# Minibinder substitutions against the HK97-gp10 tail component

The target is the bacteriophage HK97-gp10 tail component from Paenibacillus.

Target sequence: MNGFDPIILLNLRIALLTALESAEEFVGETKGLTQAIGKIVGKCILSELEKSNQVMKENKMWVNDIPLRGYRYRYLLQGRRGEHEATEADINLHLGIVQRTLEHKISKCK

Starting binder sequence: SSEEERILREKLAAAKKAAKRIIKILEEDDPDIAAILRQIKDPDEREFAELVLERHKEAKKMARSDDPEERERGRRKVARIINFANLVAAQ

The two are predicted to dock like this:
């Protein structure tokens, strides 16, 4: 892995998990074509989470997808256990990246 | 079908436009939702804006509950609604 910071990978994954929760909540509260919007967003986020899985495996990282509290998650990094809490600023920063990825994928929707 | 893809793409574009319009409003304490919705002429934009704004209002009400567990659930829901709106707004 060239150029990747473990903290960046942790924050990105936490942002993806947060975004997924938000999409799932929207799906649960809506119906019809509006609900389809949430489902598409959710599927795109799941795809990004799978990419995150690959990067994490390559770096001997693992994140428990179930949060301890808020944005706080347990993780493993090369055999070391820890807890990491993303700030709201970290979440917002990485959500911008997720948003651009989703817009690109949605515009190419098949 | 390509017609279904076109309709969905238009719905997503409307949702994006609505989200961009309302993102700062979600930071307000008690926005006049009816007035905001009256200013949105496109029905798809208005539908999305209404869904987000009303759910945000309900979540803020939960966040002010006397029950500590409901307060926490409300705060998390407010954050998730704002995150989703930002995700849709893109830039």
């Amino acid at each position: 892995m060239n150029g990747f910071d473990p903290i960046i990978l942790l924050n990105l994954r936490i942002a993806l998990l947060t975004a997924l929760e938000s999409a799932e909540e929207f799906v649960g509260e809506t119906k019809g074509l509006t609900q389809a919007i949430g489902k598409i967003v959710g599927k795109c986020i799941l795809s990004e989470l799978e990419k995150s899985n690959q990067v994490m495996k390559e770096n001997k990282m693992w994140v428990n997808d179930i949060p301890l509290r808020g944005y706080r998650y347990r993780y493993l990094l090369q055999g070391r256990r820890g807890e990491h809490e993303a700030t709201e600023a970290d979440i917002n920063l990485h959500l911008g990246i997720v948003q651009r990825t989703l817009e690109h994928k949605i515009s190419k929707c098949k | 079908s390509s017609e279904e893809e076109r309709i969905l793409r238009e719905k997503l574009a409307a949702a994006k436009k609505a989200a961009k319009r309302i993102i700062k409003i979600l930071e307000e304490d008690d926005p006049d939702i009816a007035a905001i919705l009256r200013q949105i002429k496109d029905p798809d934009e208005r539908e999305f804006a209404e869904l987000v704004l009303e759910r945000h209002k309900e979540a803020k009400k939960m966040a002010r509950s006397d029950d500590p567990e409901e307060r926490e659930r409300g705060r998390r829901k407010v954050a998730r609604i704002i995150n989703f709106a930002n995700l849709v707004a893109a830039q």

None of these binders has been made or assayed; all structures and binding effects are computed predictions.

## L51S

The predicted interaction between the target and the L51S variant benefits greatly. The starting binder cannot be placed reliably on the target, whereas this candidate docks with S51, in helix 3, just grazing target F26, T30 and T34. Serine contributes little contact, so the gain may come from removing a leucine too bulky for this spot. The candidate becomes the parent sequence.

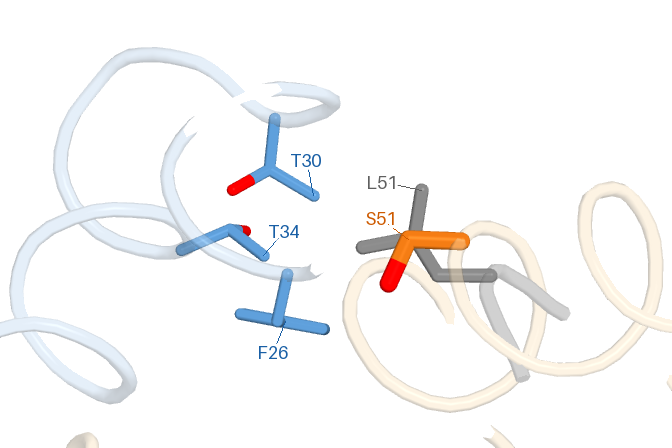
L51S with target F26, T30 and T34, showing the old side chain in gray, the new one in orange and target residues in blue. In every panel, a dashed line is a polar contact in that particular model; the text follows the consensus of the predictions, so the two can differ.

## E47Q and R55M

In the E47Q/R55M variant, the modelled bond with the target is weaker than in the parent sequence. In binder helix 3, Q47 gives up the hydrogen bond to target T34. M55 still lies against target F26 and E29 but, being uncharged, cannot keep arginine's salt bridges to target E25 and E29. The lost charge pairing is a plausible cause, although the substitutions are not separated. Neither is kept.

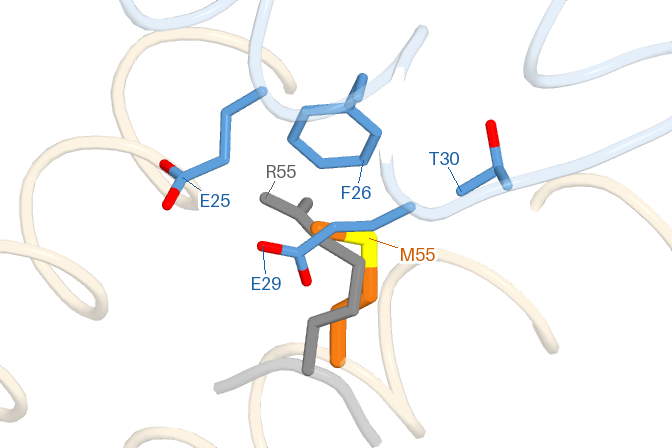
R55M beside target E25, F26, E29 and T30.

## L12I and K77R

Following L12I and K77R, the complex shows essentially unchanged predicted binding. In binder helix 1, I12 retains the hydrophobic contacts with target I37 and I106 and also reaches S107. In helix 4, binder R77 preserves the salt bridge to target E29 and adds one to E25. Both substitutions conserve side-chain character, which may explain why they are tolerated. The parent sequence stays as it is.

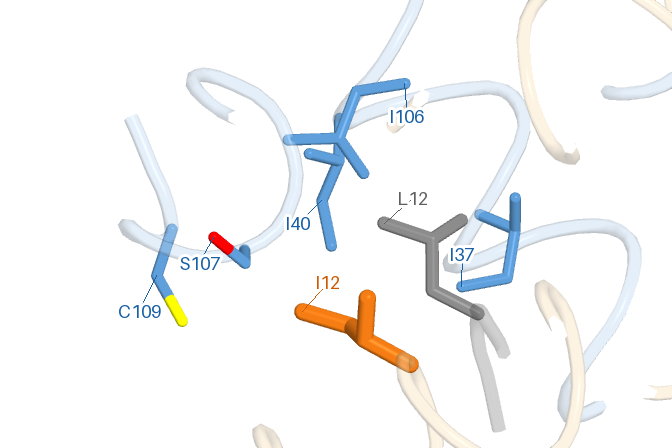
L12I among target I37, I40, I106 and S107.

## E47D

Where E47D is made, the binder's predicted affinity is preserved. The shorter aspartate only brushes target T34 and no longer hydrogen-bonds to it. That bond therefore seems dispensable, which casts suspicion on R55M in the earlier pair. E47D is not carried forward.

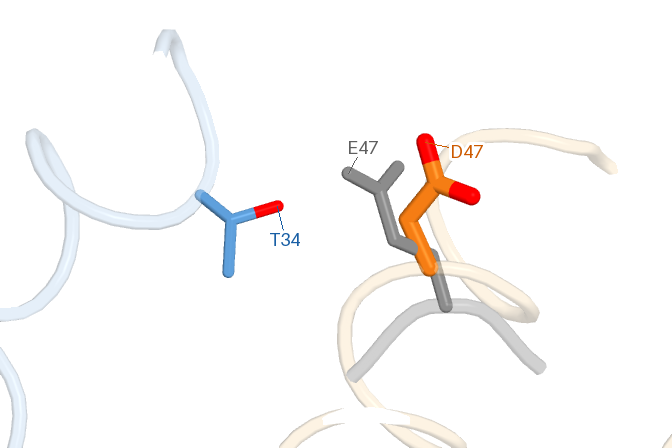
E47D next to target T34.

## E5I and K77Y

The computed interaction between the target and the E5I/K77Y variant suffers badly, and no reliable binding arrangement emerges. In the parent sequence, E5 of helix 1 hardly meets target C109 and K110, while binder K77 rests on target E25 and pairs with E29. Putting an uncharged ring against that acidic patch may be the problem, but an effect of E5I cannot be excluded. Both are dropped.

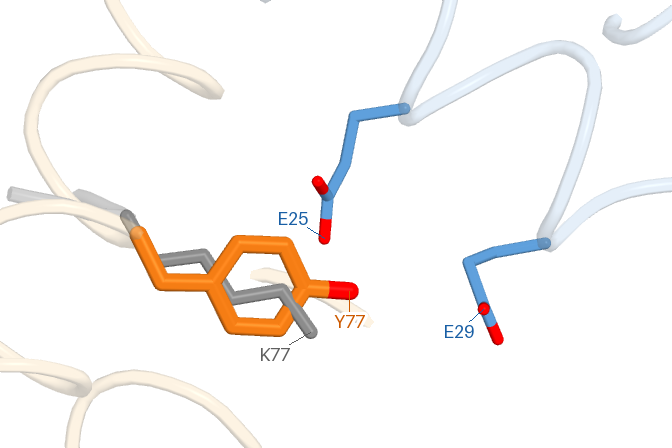
K77Y with target E25 and E29.

## F84A and A90V

In the F84A/A90V variant, binding is predicted to be much weaker than in the parent sequence. Binder F84, in helix 4, spreads its ring across target S22, A23, F26, G38 and V41; alanine reaches only S22 and F26. Near the end of that helix, V90 contacts target Q99 just as alanine does. The space vacated by the ring is the likelier explanation, though the pair leaves this uncertain. Neither is retained.

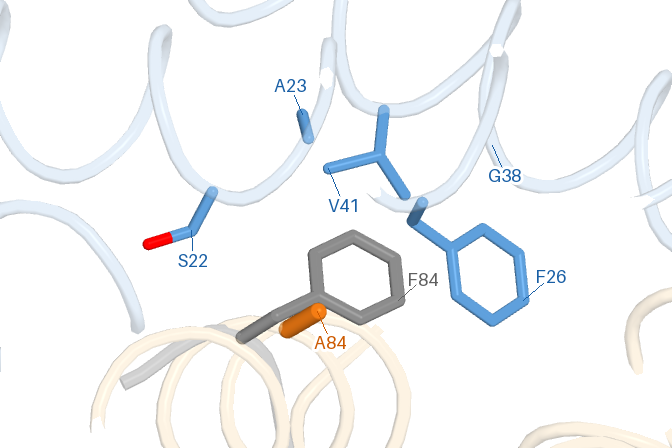
F84A facing target S22, A23, F26, G38 and V41.

## R80K

Following R80K, the modelled complex shows impaired binding. At this helix 4 position, lysine keeps the salt bridges to target E21 and E25 and the backbone hydrogen bond to S22, but stops packing against E25. Elsewhere, binder R55 loses its salt bridge to target E25, and binder L87 leaves target L95. Charge alone appears insufficient here, and arginine's broad, flat end may supply useful packing. The parent sequence is unchanged.

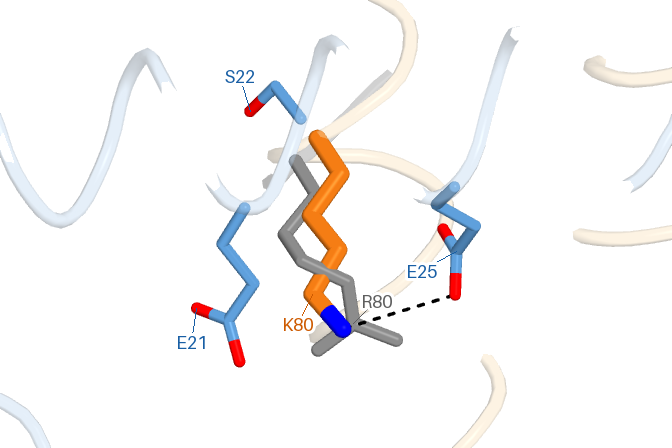
R80K alongside target E21, S22 and E25.

## L87Y and A90L

Where L87Y and A90L are made, expected affinity falls steeply, and the binder has no dependable position on the target. In the parent sequence, L87 of helix 4 sits against target A19 and L95, and binder A90 against target Q99. Both substitutions add bulk, so crowding along this face is a reasonable inference, with either or both responsible. The candidate is discarded.

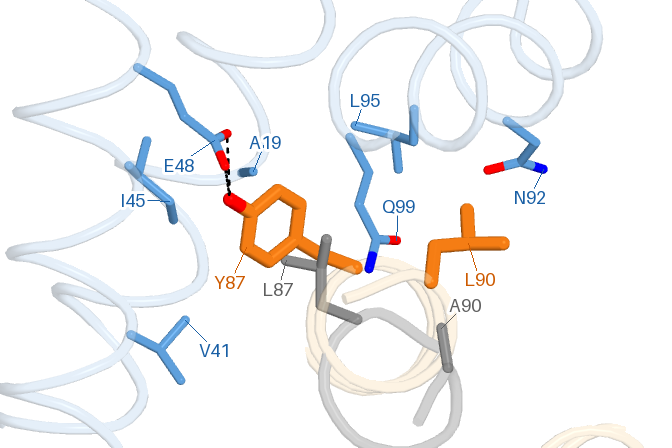
L87Y and A90L with target residues including A19, V41, L95 and Q99.

## L12K and N86E

The predicted interaction between the target and the L12K/N86E variant suffers heavily. Binder K12 contacts target I37 and I40, but trades packing on I106 for a hydrogen bond to its backbone and brings a positive charge close to target K110. In helix 4, binder E86 loses the backbone hydrogen bond to target Q99. Since isoleucine is tolerated at position 12, a charge in this hydrophobic spot may be the trouble, though N86E could contribute. Neither is adopted.

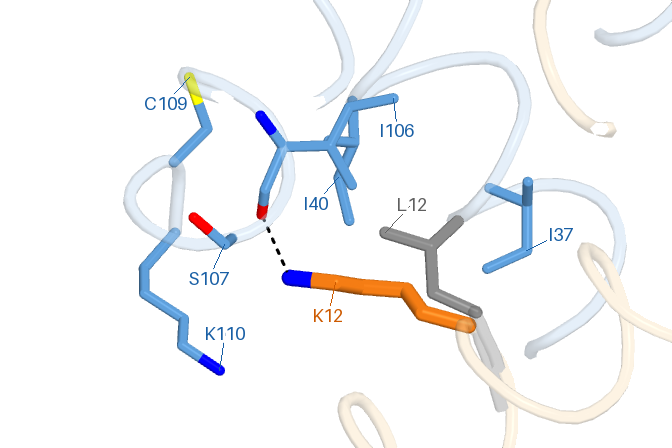
L12K near target I37, I40, I106 and K110.

## F84W

In the F84W variant, the computed bond with the target is weaker than in the parent sequence. Tryptophan touches the same target residues as phenylalanine, but other contacts change: binder L12 leaves target I37, binder R80 stops packing against target S22, and binder L87 exchanges target A19 for L102. The larger ring may nudge the helices out of their fit. Together with the alanine candidate, this suggests that phenylalanine is about the size the site accepts, and F84 stays.

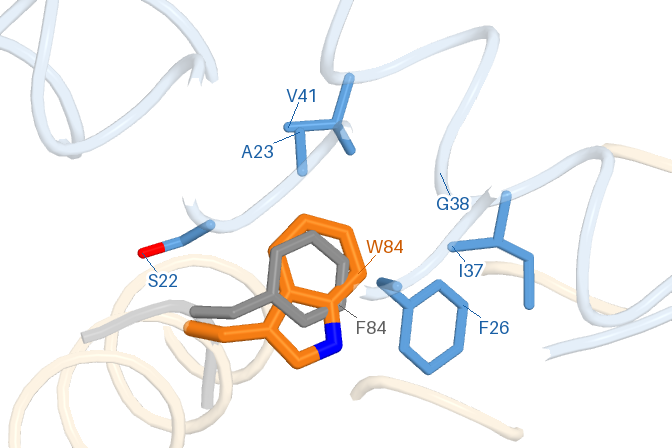
F84W against target S22, A23, F26, G38 and V41.

## F48Y and V88Y

Following F48Y and V88Y, the complex shows severely impaired predicted binding. In binder helix 3, Y48 keeps the contacts with target F26 and I37. In helix 4, V88 only skims target I37, whereas Y88 presses against target I37, V41 and L102. Meanwhile, binder L12 loses target I37, and binder R80 loses its backbone hydrogen bond to target S22. Added bulk or buried hydroxyls could be costly on this nonpolar surface, but the contacts do not single out a cause. Both are dropped.

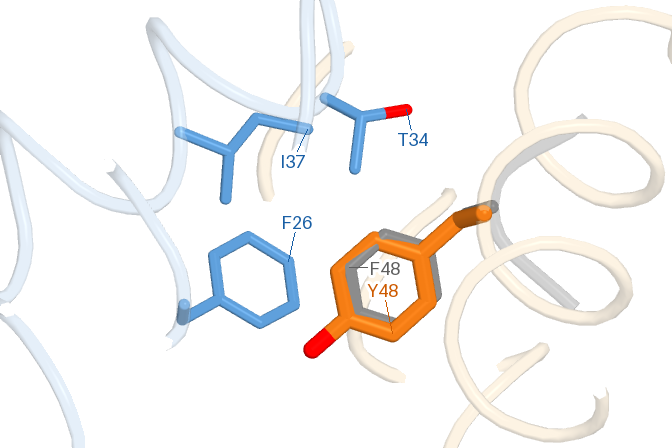
F48Y beside target F26, T34 and I37.

## F48I and L87Q

Where F48I and L87Q are made, modelled affinity drops sharply, leaving no trustworthy complex to inspect. F48I removes the ring that lies on target F26 and I37, and L87Q puts a polar amide where leucine meets target A19 and L95. Either could undermine the hydrophobic contact between the proteins. The parent sequence stands.

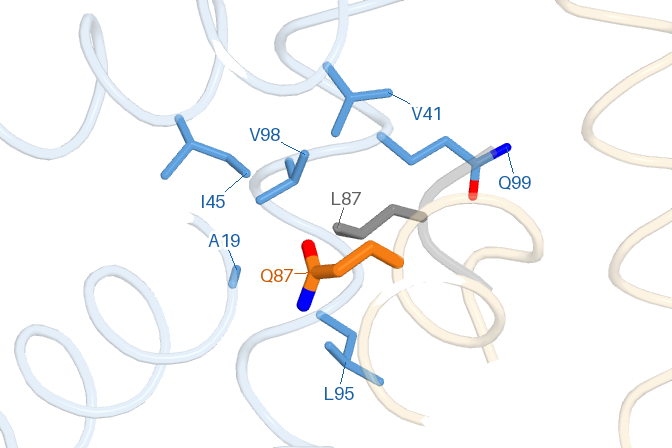
L87Q with target A19, V41, L95, V98 and Q99.

## L8R

The predicted interaction between the target and the L8R variant is largely unaffected. In binder helix 1, arginine keeps leucine's contact with target I40 and adds hydrogen bonds to the backbone of target I106 and C109. Losses elsewhere, including binder F48's contact with target F26, may offset these additions. L8R is not kept.

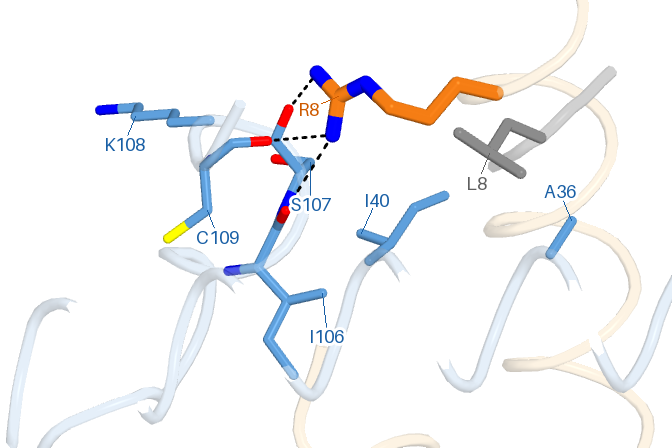
L8R near target I40, I106 and C109.

## K11R and R80Y

In the K11R/R80Y variant, the modelled bond with the target is stronger than in the parent sequence. In binder helix 1, R11 rests on target L33 as lysine does. Binder Y80 gives up the salt bridges to target E21 and E25 and lays its ring on S22, A23 and F26. The binder shifts, bringing its D44 against target L33 and its F48 against target T34.

A preference for broad packing over charge at position 80 would fit both this result and R80K, although K11R may share the credit. This candidate becomes the parent sequence.

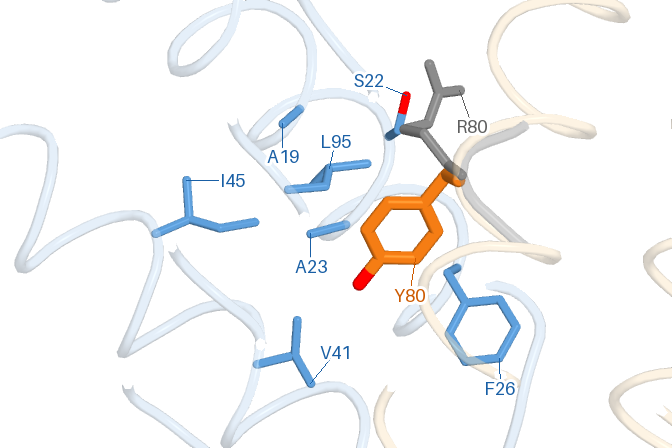
R80Y with target A19, S22, A23 and F26, the old binder superimposed on the new pose.

## R76H

Following R76H, the complex shows about the same computed binding. In binder helix 4, histidine keeps the contacts with target T18 and Y71, gains I91 and loses the salt bridge to E21. Either that bridge matters little or the new packing compensates. The parent sequence retains R76.

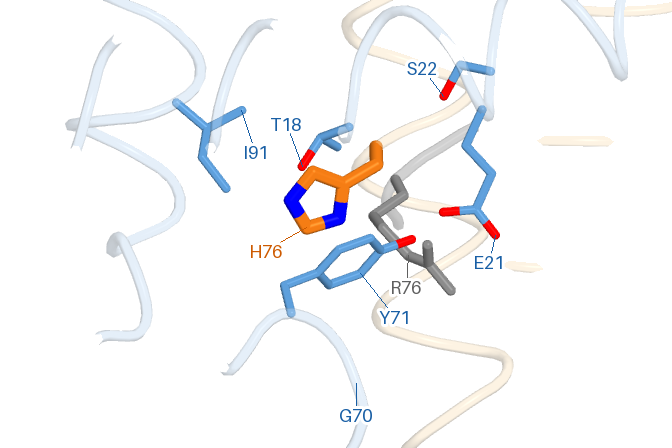
R76H among target T18, E21, Y71 and I91.

## R73N and N86K

Where R73N and N86K are made, predicted affinity falls a long way. In binder helix 4, R73 forms a salt bridge with target E25, and N86 lightly touches target Q99; neither replacement holds a steady contact. Binder positions 55 and 80 no longer pair with target E25 in the parent sequence, so R73 may be especially valuable, though an effect of N86K remains possible. Both are rejected.

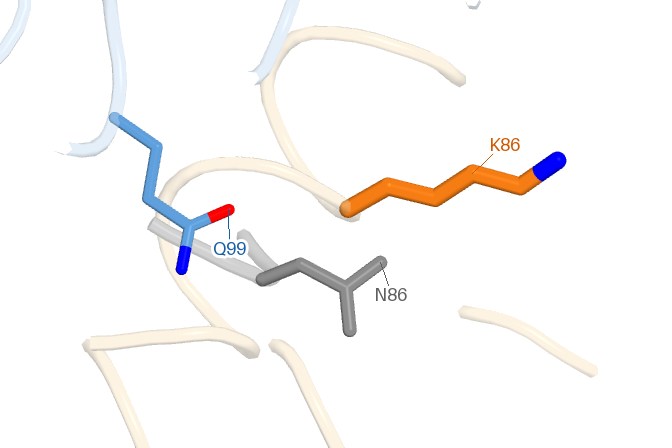
N86K next to target Q99.

## R75K and K77N

The predicted interaction between the target and the R75K/K77N variant benefits. In binder helix 4, K75 loses arginine's salt bridge to target E88 and makes only glancing contact. Binder N77 trades a salt bridge with target E29 for hydrogen bonds to target S22 and E25. Binder Y80 also gains target A19, and binder L12 regains target I106. A short polar residue at position 77 may let the helix settle more snugly, but neither substitution is tried alone. Both are carried forward.

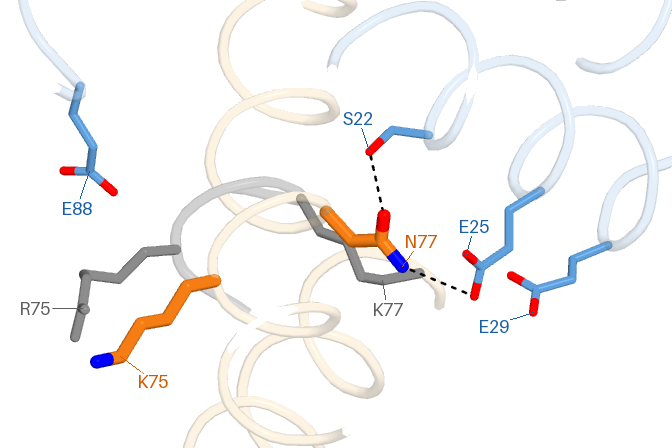
K77N and R75K with target S22, E25, E29 and E88.

## Resulting design

The best design overall carries K11R, L51S, R75K, K77N and R80Y. It has a confidently modelled interface and is predicted to bind far better than the starting binder.

Final binder sequence: SSEEERILRERLAAAKKAAKRIIKILEEDDPDIAAILRQIKDPDEREFAESVLERHKEAKKMARSDDPEERERGKRNVAYIINFANLVAAQ

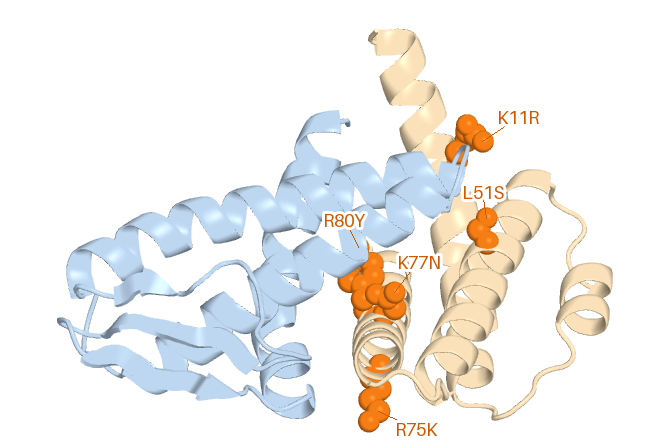
The whole final complex, with the target in pale blue, the binder in pale orange and side chains that differ from the start as orange spheres.

## What the target wants from a binder

The predictions favor a closely fitted hydrophobic face on binder helix 4: tyrosine at 80 over target A19, S22, A23 and F26, phenylalanine at 84 against target F26, I37, G38 and V41, and leucine at 87 beside target V98 and Q99. Binder F48 and an aliphatic residue at 12 extend this face around target I37. A small side chain at binder position 51 has the clearest support, since serine alone produces a large predicted gain.

Along the target's acidic E21, E25 and E29, the models favor keeping binder R55 and R73, with asparagine at 77, although this evidence comes from paired substitutions. Binder positions 8, 47 and 76 tolerate the single substitutions tried there.

The predictions argue against tryptophan at 84 and lysine at 80. Less directly, they disfavor alanine at 84, a charge at 12, tyrosine at 77, replacement of binder F48, N86 or L87, and extra bulk at 88 or 90. On this target, fit appears to matter more than simply adding salt bridges or hydrogen bonds.